# Nanobody edits against a GIY-YIG domain-containing protein

The target is a GIY-YIG domain-containing protein from the Bacteroidota/Chlorobiota group.

Target sequence: MDHNYFVYILTNKNRTVLYTGVTNDLEVRLKQHVENRENKFAFTFKYNCHYLIFFERYQFVEQTIEREKEIKGWTRKKKNELIEFFNPKWRFLNEEIIER

Starting nanobody, numbered sequentially along the chain: EVQLVESGGGLVQPGGSLRLSCAASGFTFSKYTMSWVRQAPGKGLEWIGRIDDEGDTRYNPSLKSLVTISRDNSKNTLYLQMNSLRAEDTATYYCARGLSSDVSSYSDSVEALLYWGQGTTVTVSS

Predicted starting complex, target first:
């Protein structure tokens, strides 16, 4: 399948902080967030926010960007509702993505 | 390392039947819900159905009478049997995998599918 784009949500270990992003390669992006070495001022570095809890895949980048903007504009309650529908146990999904 | 490779596509006459295969590697196939999705030329993605780790299937209601999904965990292979094919069934057919079966509640949504094959093309024409 060509043209894979993802909107995703990361959290910290205690699930108190959320970060919404987009990428065309979810595995590479998750590895970048974990390593943190390249940008000490990045939000995900500052808050140790590298645990994946949500994603949606889209064929076109425009859809992905519009969804990201939509989600970023939501209250925390509404983001929680989306996450809980997708991932009721708030599991960290990184091992599902990064390999194997 | 997750790899999905579809095969079995080709030209078939209206009313004909075809079985597509998807060879899976790079993960424990038996743990995952597997899905079929298709895309007709110039159209969006259309979810066909899925089969979970226990062999239970769910289908797009509009295609339910025309398709059967099965799996052979000993061969790491997913199948799509299609019968009574029509011109509108001309499409590229993809197999896809989401999260393990015990994690996600998005079982009937293409947006939850992480890994996709390159697809196999079925053309229904006389």
């Amino acid at each position: 399948m060509d043209h894979n784009y993802f909107v995703y949500i990361l959290t910290n270990k205690n699930r108190t902080v959320l970060y919404t992003g987009v990428t065309n390669d979810l595995e590479v992006r998750l590895k970048q967030h974990v390593e943190n070495r390249e940008n000490k001022f990045a939000f995900t570095f500052k808050y140790n926010c590298h645990y994946l809890i949500f994603f949606e895949r889209y064929q076109f980048v425009e859809q992905t960007i519009e969804r990201e903007k939509e989600i970023k504009g939501w209250t925390r309650k509404k983001k929680n509702e989306l996450i809980e529908f997708f991932n009721p146990k708030w599991r960290f999904l990184n091992e599902e993505i990064i390999e194997r | 390392e997750v790899q999905l490779v579809e095969s079995g596509g080709g030209l078939v006459q209206p009313g004909g039947s075809l079985r597509l295969s998807c060879a899976a590697s790079g993960f424990t196939f038996s743990k995952y819900t597997m899905s079929w999705v298709r895309q007709a030329p110039g159209k969006g993605l259309e979810w066909i159905g899925r089969i979970d780790d226990e062999g239970d299937t769910r289908y797009n209601p509009s295609l339910k009478s025309l398709v059967t999904i099965s799996r052979d965990n000993s061969k790491n292979t997913l199948y799509l049997q299609m019968n009574s094919l029509r011109a509108e069934d001309t499409a590229t057919y993809y197999c896809a995998r989401g999260l393990s079966s015990d994690v996600s509640s998005y079982s009937d949504s293409v947006e939850a599918l992480l890994y996709w094959g390159q697809g196999t093309t079925v053309t229904v024409s006389s």

All structures and binding outcomes here are computed predictions, not measurements.

## L114E

Q: The starting binder is the first reference, meaning the best design so far. What does L114E do in its CDR3 loop?

A: Predicted binding is far weaker. L114 rests against target F55 and I97, whereas the mutant has no reliable pose. Burying a charge in this hydrophobic patch is probably costly.

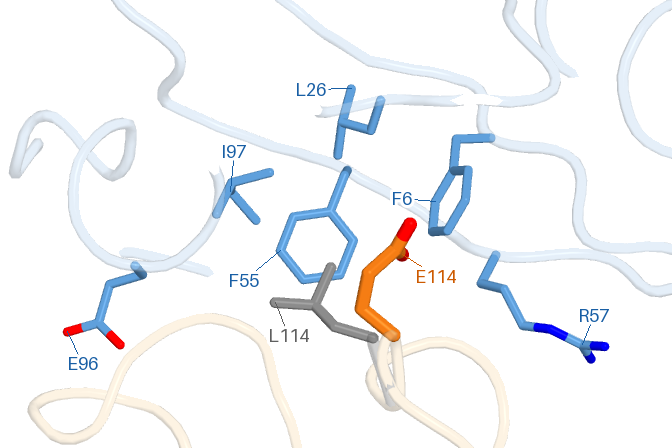
L114E overlaid on the reference pose, with the old side chain gray, the new one orange, and target residues including F55 and I97 blue. In every panel, a dashed line is a polar contact in that particular model; some don't hold up in repeat predictions, and the text doesn't count them.

## S105G

Q: How does S105G, which removes a CDR3 side chain, fare?

A: It is predicted to be beneficial, and this mutant becomes the reference. Position 105 only grazes target F85 before and after, but binder Y106 gains packing and a hydrogen bond with target E56. Binder Y115 loses its bond to the target's I97 backbone. Glycine's flexibility may let the neighbouring tyrosine settle in.

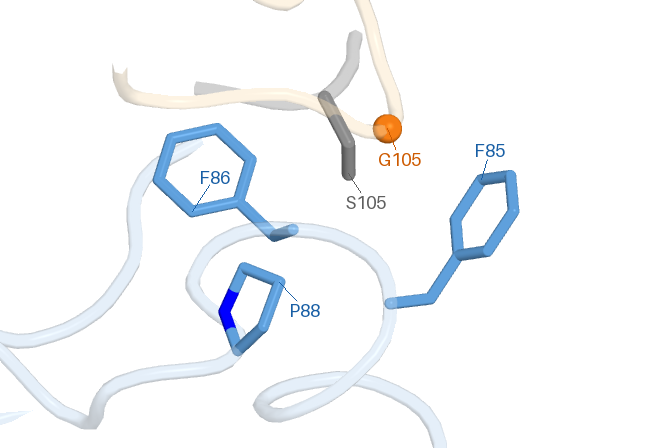
S105G beside target F85, F86 and P88.

## Y115F

Q: Does removing a CDR3 hydroxyl with Y115F matter?

A: The edit is predicted to be neutral and is not kept. Either ring merely brushes the target near E96, so the hydroxyl seems to contribute little in this reference.

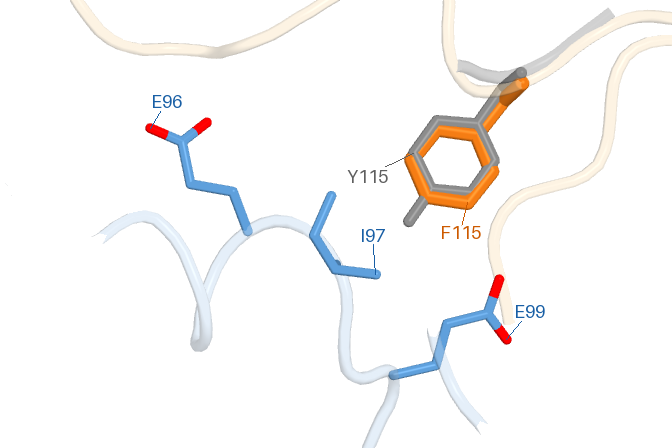
Y115F near target E96, I97 and E99.

## E111A

Q: What follows when E111A trims a CDR3 glutamate?

A: Predicted binding is about the same, so the reference stands. Alanine loses contact with target Y58 but still meets target E56. It also keeps the backbone-to-backbone hydrogen bond with target R57, which needs no particular side chain and may explain the tolerance.

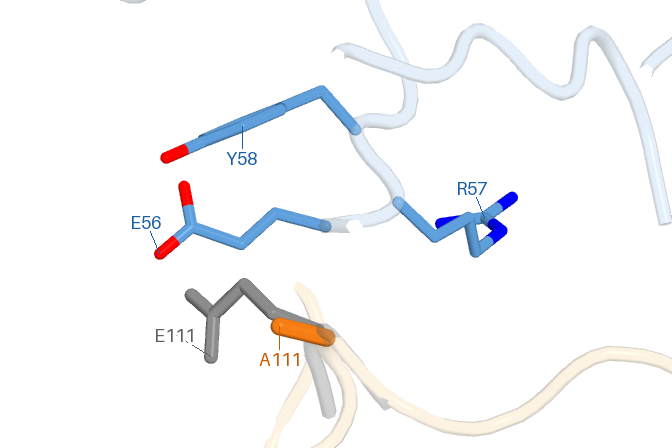
E111A with target E56, R57 and Y58.

## Y106R and L113E

Q: What happens when Y106R and L113E add charges to CDR3?

A: By the model, this mutant is far less likely to bind. It has no dependable pose. In the reference, Y106 lies against target E56, F85 and F86, while L113 skims target R57. Arginine may suit that partly aromatic surface poorly, or glutamate may disturb the loop; the effects cannot be separated.

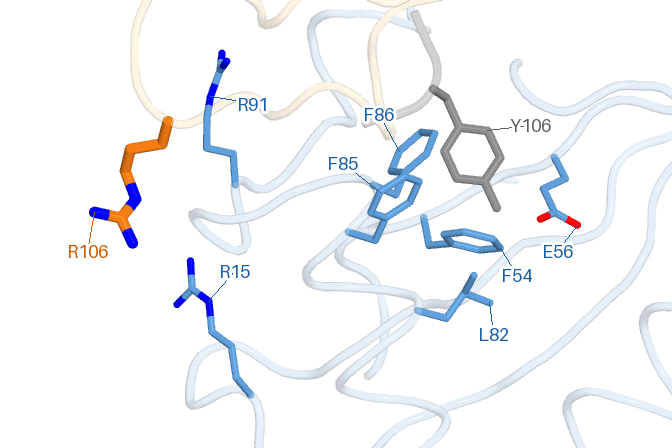
Y106R overlaid on the reference pose near target E56, F85 and F86.

## Y32I

Q: How does Y32I, replacing a CDR1 ring with a branched chain, compare?

A: Predicted binding hardly changes, and the edit is dropped. Y32 makes only glancing contact with target E96, and isoleucine has no steady partner. Binder L99 also leaves target F86, at no evident cost.

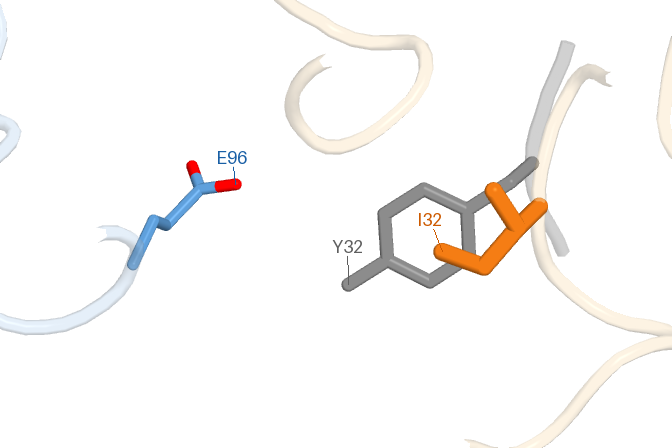
Y32I beside target E96.

## R97K and Y106F

Q: What do the chemically similar CDR3 replacements R97K and Y106F do together?

A: The predicted effect is strongly negative. The model cannot place this mutant with confidence. Phenylalanine lacks the hydroxyl that Y106 offers target E56, and lysine has fewer hydrogen-bonding options than R97, which sits at the edge of target E96. Either edit or both could be responsible.

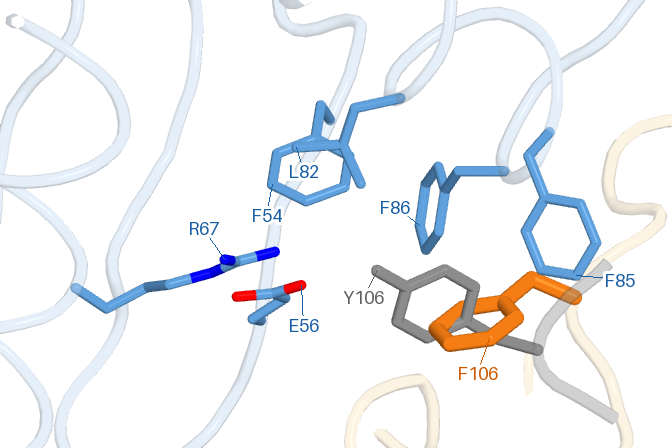
Y106F among target E56, F85 and F86.

## R97N

Q: What about R97N alone, which shortens and neutralizes that side chain?

A: Predicted binding is much weaker. No convincing pose emerges, which R97's faint contact with target E96 does not explain. The arginine may instead support CDR3 from its base.

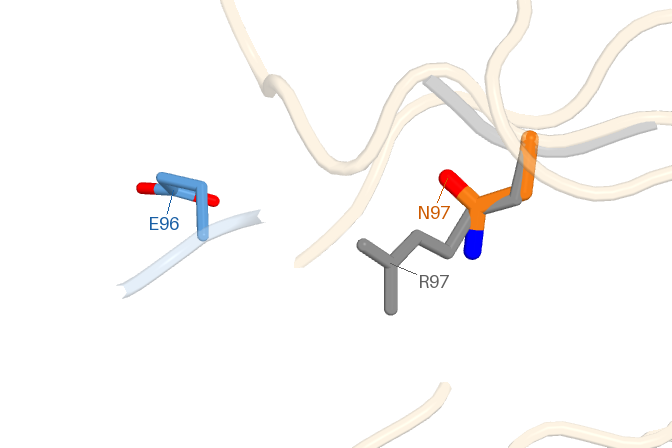
R97N overlaid on the reference pose beside target E96.

## S100L and E111N

Q: How does CDR3 respond to S100L with E111N?

A: The pair is predicted to be deleterious. Leucine loses serine's side-chain hydrogen bond to target E96, though the backbone bond survives. Asparagine holds target E56 and R57 but lets go of Y58. Since E111A sheds Y58 harmlessly, S100L is the likelier cause, though it is not tested alone.

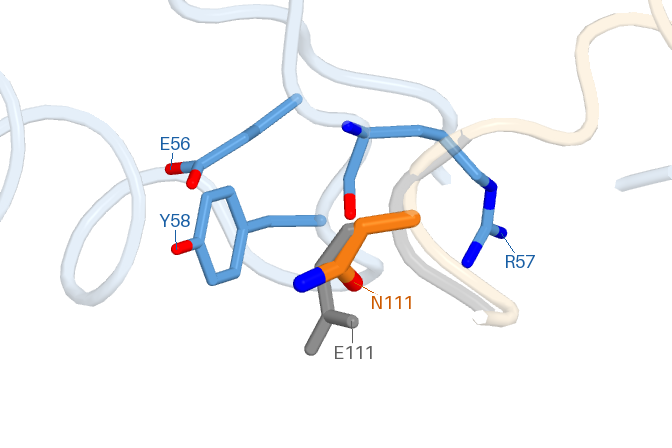
E111N with target E56, R57 and Y58.

## L99R

Q: What does a positive charge do in CDR3 with L99R?

A: The model makes binding far less likely. L99 nestles among target F55, F86, L93 and E96, while the mutant finds no trustworthy pose. Despite the nearby glutamate, this mostly hydrophobic site probably cannot accommodate a long, charged side chain.

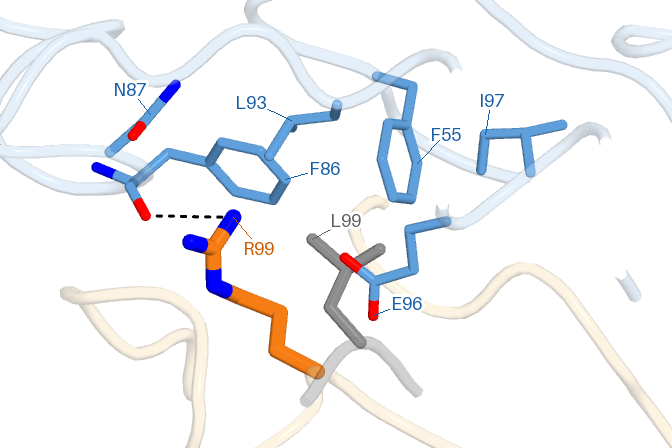
L99R among target F55, F86, L93 and E96.

## L99I and Y106G

Q: What results from pairing L99I with Y106G in CDR3?

A: The predicted effect is neutral, leaving the reference unchanged. Isoleucine retains target F55, F86, L93 and E96, consistent with a hydrophobic preference. Glycine gives up the bond to target E56 and scarcely reaches F85 and F86. Y106 is thus dispensable in this pairing, for reasons the contacts do not reveal.

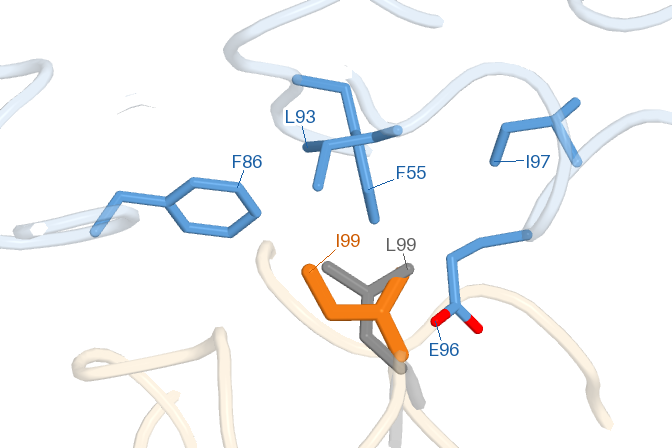
L99I among target F55, F86, L93 and E96.

## Y32F

Q: What if Y32F keeps the CDR1 ring but drops its hydroxyl?

A: Predicted binding is stronger, and Y32F joins S105G in the reference. Where tyrosine only brushes target E96, phenylalanine lies against target E99, although binder L99 loses target F86. A flat, nonpolar ring may fit along that glutamate's carbon chain better than tyrosine or isoleucine.

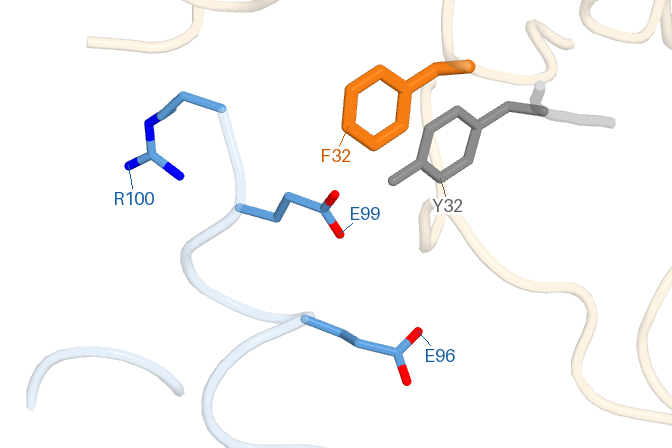
Y32F near target E96, E99 and R100.

## S101Y and V103S

Q: How do S101Y and V103S, enlarging one CDR3 residue and shrinking another, perform?

A: They are predicted to be highly deleterious. The mutant's placement is uncertain. In the reference, S101 has no stable target contact and V103 touches target F86. Added bulk may distort the loop, perhaps compounded by losing valine, but neither edit is isolated.

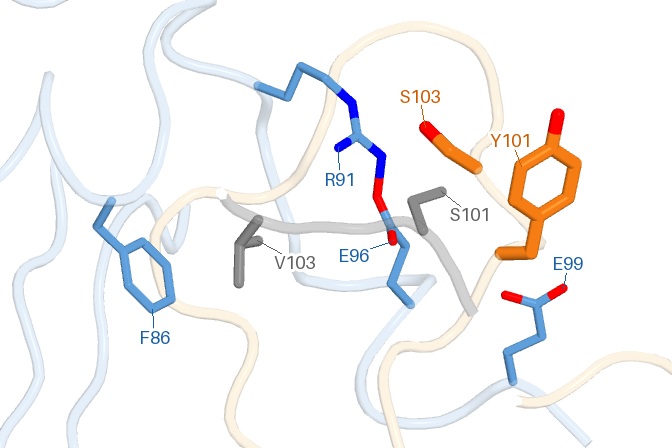
S101Y and V103S overlaid on the reference pose near target F86, R91, E96 and E99.

## L113Y

Q: What comes of adding an aromatic ring to CDR3 with L113Y?

A: The predicted effect is sharply negative. No reliable pose remains, although L113 hardly reaches target R57. The contacts offer no explanation; leucine may help shape the loop itself.

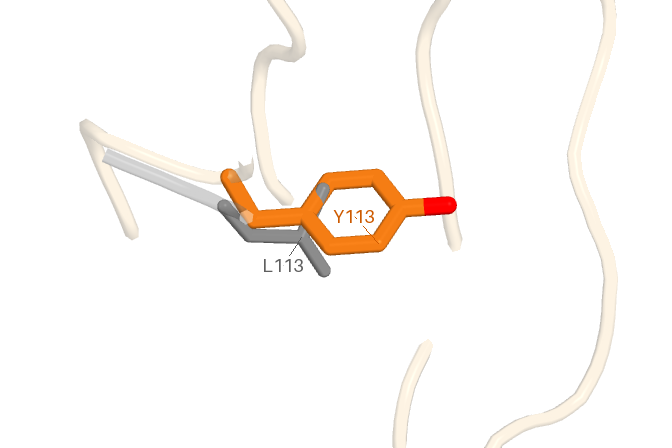
L113Y overlaid on the reference pose, with no target residue close enough to draw.

## S104W and Y106Q

Q: What happens when S104W adds an aromatic residue to CDR3 and Y106Q removes one?

A: Predicted binding is far weaker. Tryptophan finds no steady partner where serine grazes target F86. Glutamine loses the bond to target E56 and most contact with F85 and F86, while binder V103 picks up target R91. Given the neutral mutant containing Y106G, lost tyrosine contacts may not be the whole cause.

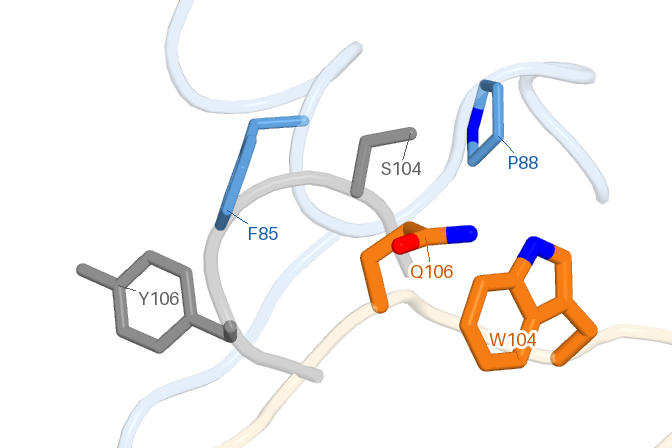
S104W and Y106Q near target F85 and P88, with the reference binder overlaid on the mutant's pose.

## S101I and Y106M

Q: How do the nonpolar CDR3 edits S101I and Y106M fare?

A: This mutant is much less likely to bind, by the model. Isoleucine gains contact with target R91, and binder L99 regains target F86. Methionine keeps target F85 and F86 but loses E56. New contacts evidently guarantee no gain, and which edit does the harm is unresolved.

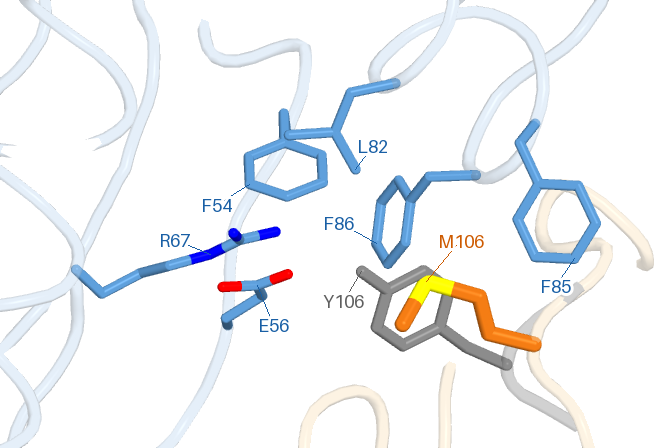
Y106M among target E56, F85 and F86.

## D102Y

Q: What does trading a CDR3 acid for a ring with D102Y do?

A: It is predicted to be neutral and is not carried forward. Tyrosine leans on target R91, which aspartate only skims in this reference. Binder S104 gains a hydrogen bond to the target's F86 backbone, and binder Y106 reaches target F54. Why these additions bring no benefit is unclear.

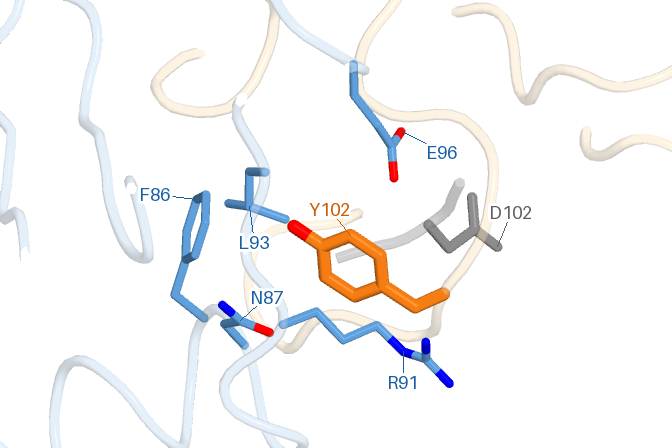
D102Y near target F86, N87 and R91.

## V103S and E111R

Q: What happens in CDR3 when V103S accompanies the charge reversal E111R?

A: The predicted effect is positive, and both edits enter the reference. Serine gives up valine's contact with target F86. Arginine leaves target E56, keeps Y58 and the backbone pairing with R57, and adds a hydrogen bond to that residue's backbone.

Elsewhere, binder K31 forms a salt bridge with target E99 and binder Y115 bonds to target E27, though binder R97 nears the like-charged target R100. Removing an acid beside target E56 may help, but the neutral E111A suggests this is insufficient. Credit belongs to the pair.

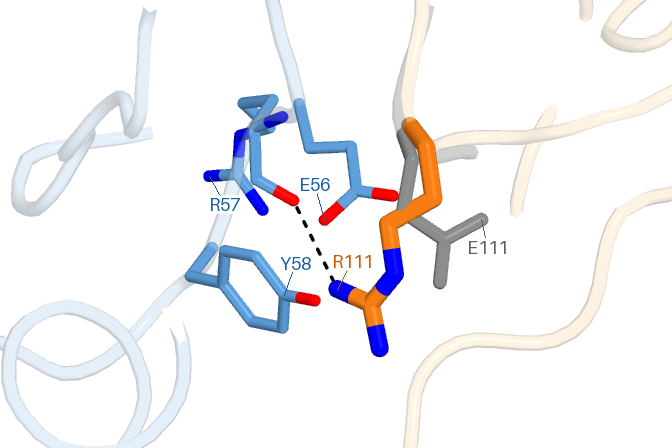
E111R with target E56, R57 and Y58.

## L113V

Q: What does the smaller hydrophobic side chain of L113V do in CDR3?

A: It is predicted to be strongly deleterious. Both residues only graze target F6 and R57, but CDR1 loses contacts: binder F27 parts from target R100, and binder K31 and F32 from target E99. Binder S100 bonds to target E96 again. These distant changes suggest that leucine helps set how the loops meet the target.

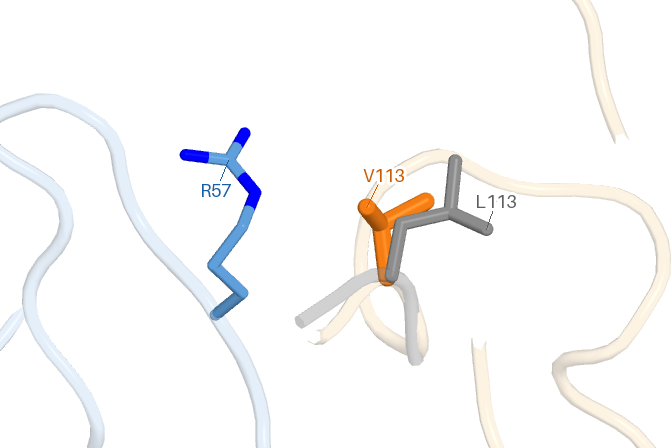
L113V beside target R57.

## What this target wants

The best design carries Y32F, V103S, S105G and E111R, and its predicted binding is far stronger than the starting binder's.

Final sequence: EVQLVESGGGLVQPGGSLRLSCAASGFTFSKFTMSWVRQAPGKGLEWIGRIDDEGDTRYNPSLKSLVTISRDNSKNTLYLQMNSLRAEDTATYYCARGLSSDSSGYSDSVRALLYWGQGTTVTVSS

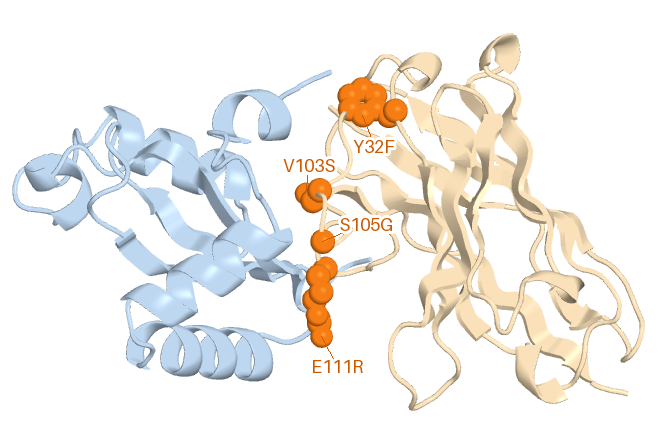
The final complex, with the target pale blue, the binder pale orange and the side chains that differ from the start as orange spheres.

The predictions favor hydrophobic residues at binder positions 99 and 114, covering target F55 and I97. They favor glycine at 105, whose backbone bonds to target F85, and phenylalanine at 32, which joins binder F27 and K31 around target E99 and R100. Position 111 pairs with the target's R57 backbone, and does best as arginine alongside serine at 103. Binder framework residues Q39, Y94, W116 and G117 meet target M1, R57 and Q59, but are untested.

The model also favors retaining binder L113 and R97, possibly for loop shape, and more tentatively serine at 100 and 101. Tyrosine is the safer choice at 106, although it is only edited in pairs and one pair is neutral. The predictions argue against charges in the hydrophobic patch, and against assuming that a residue with little target contact is free to change.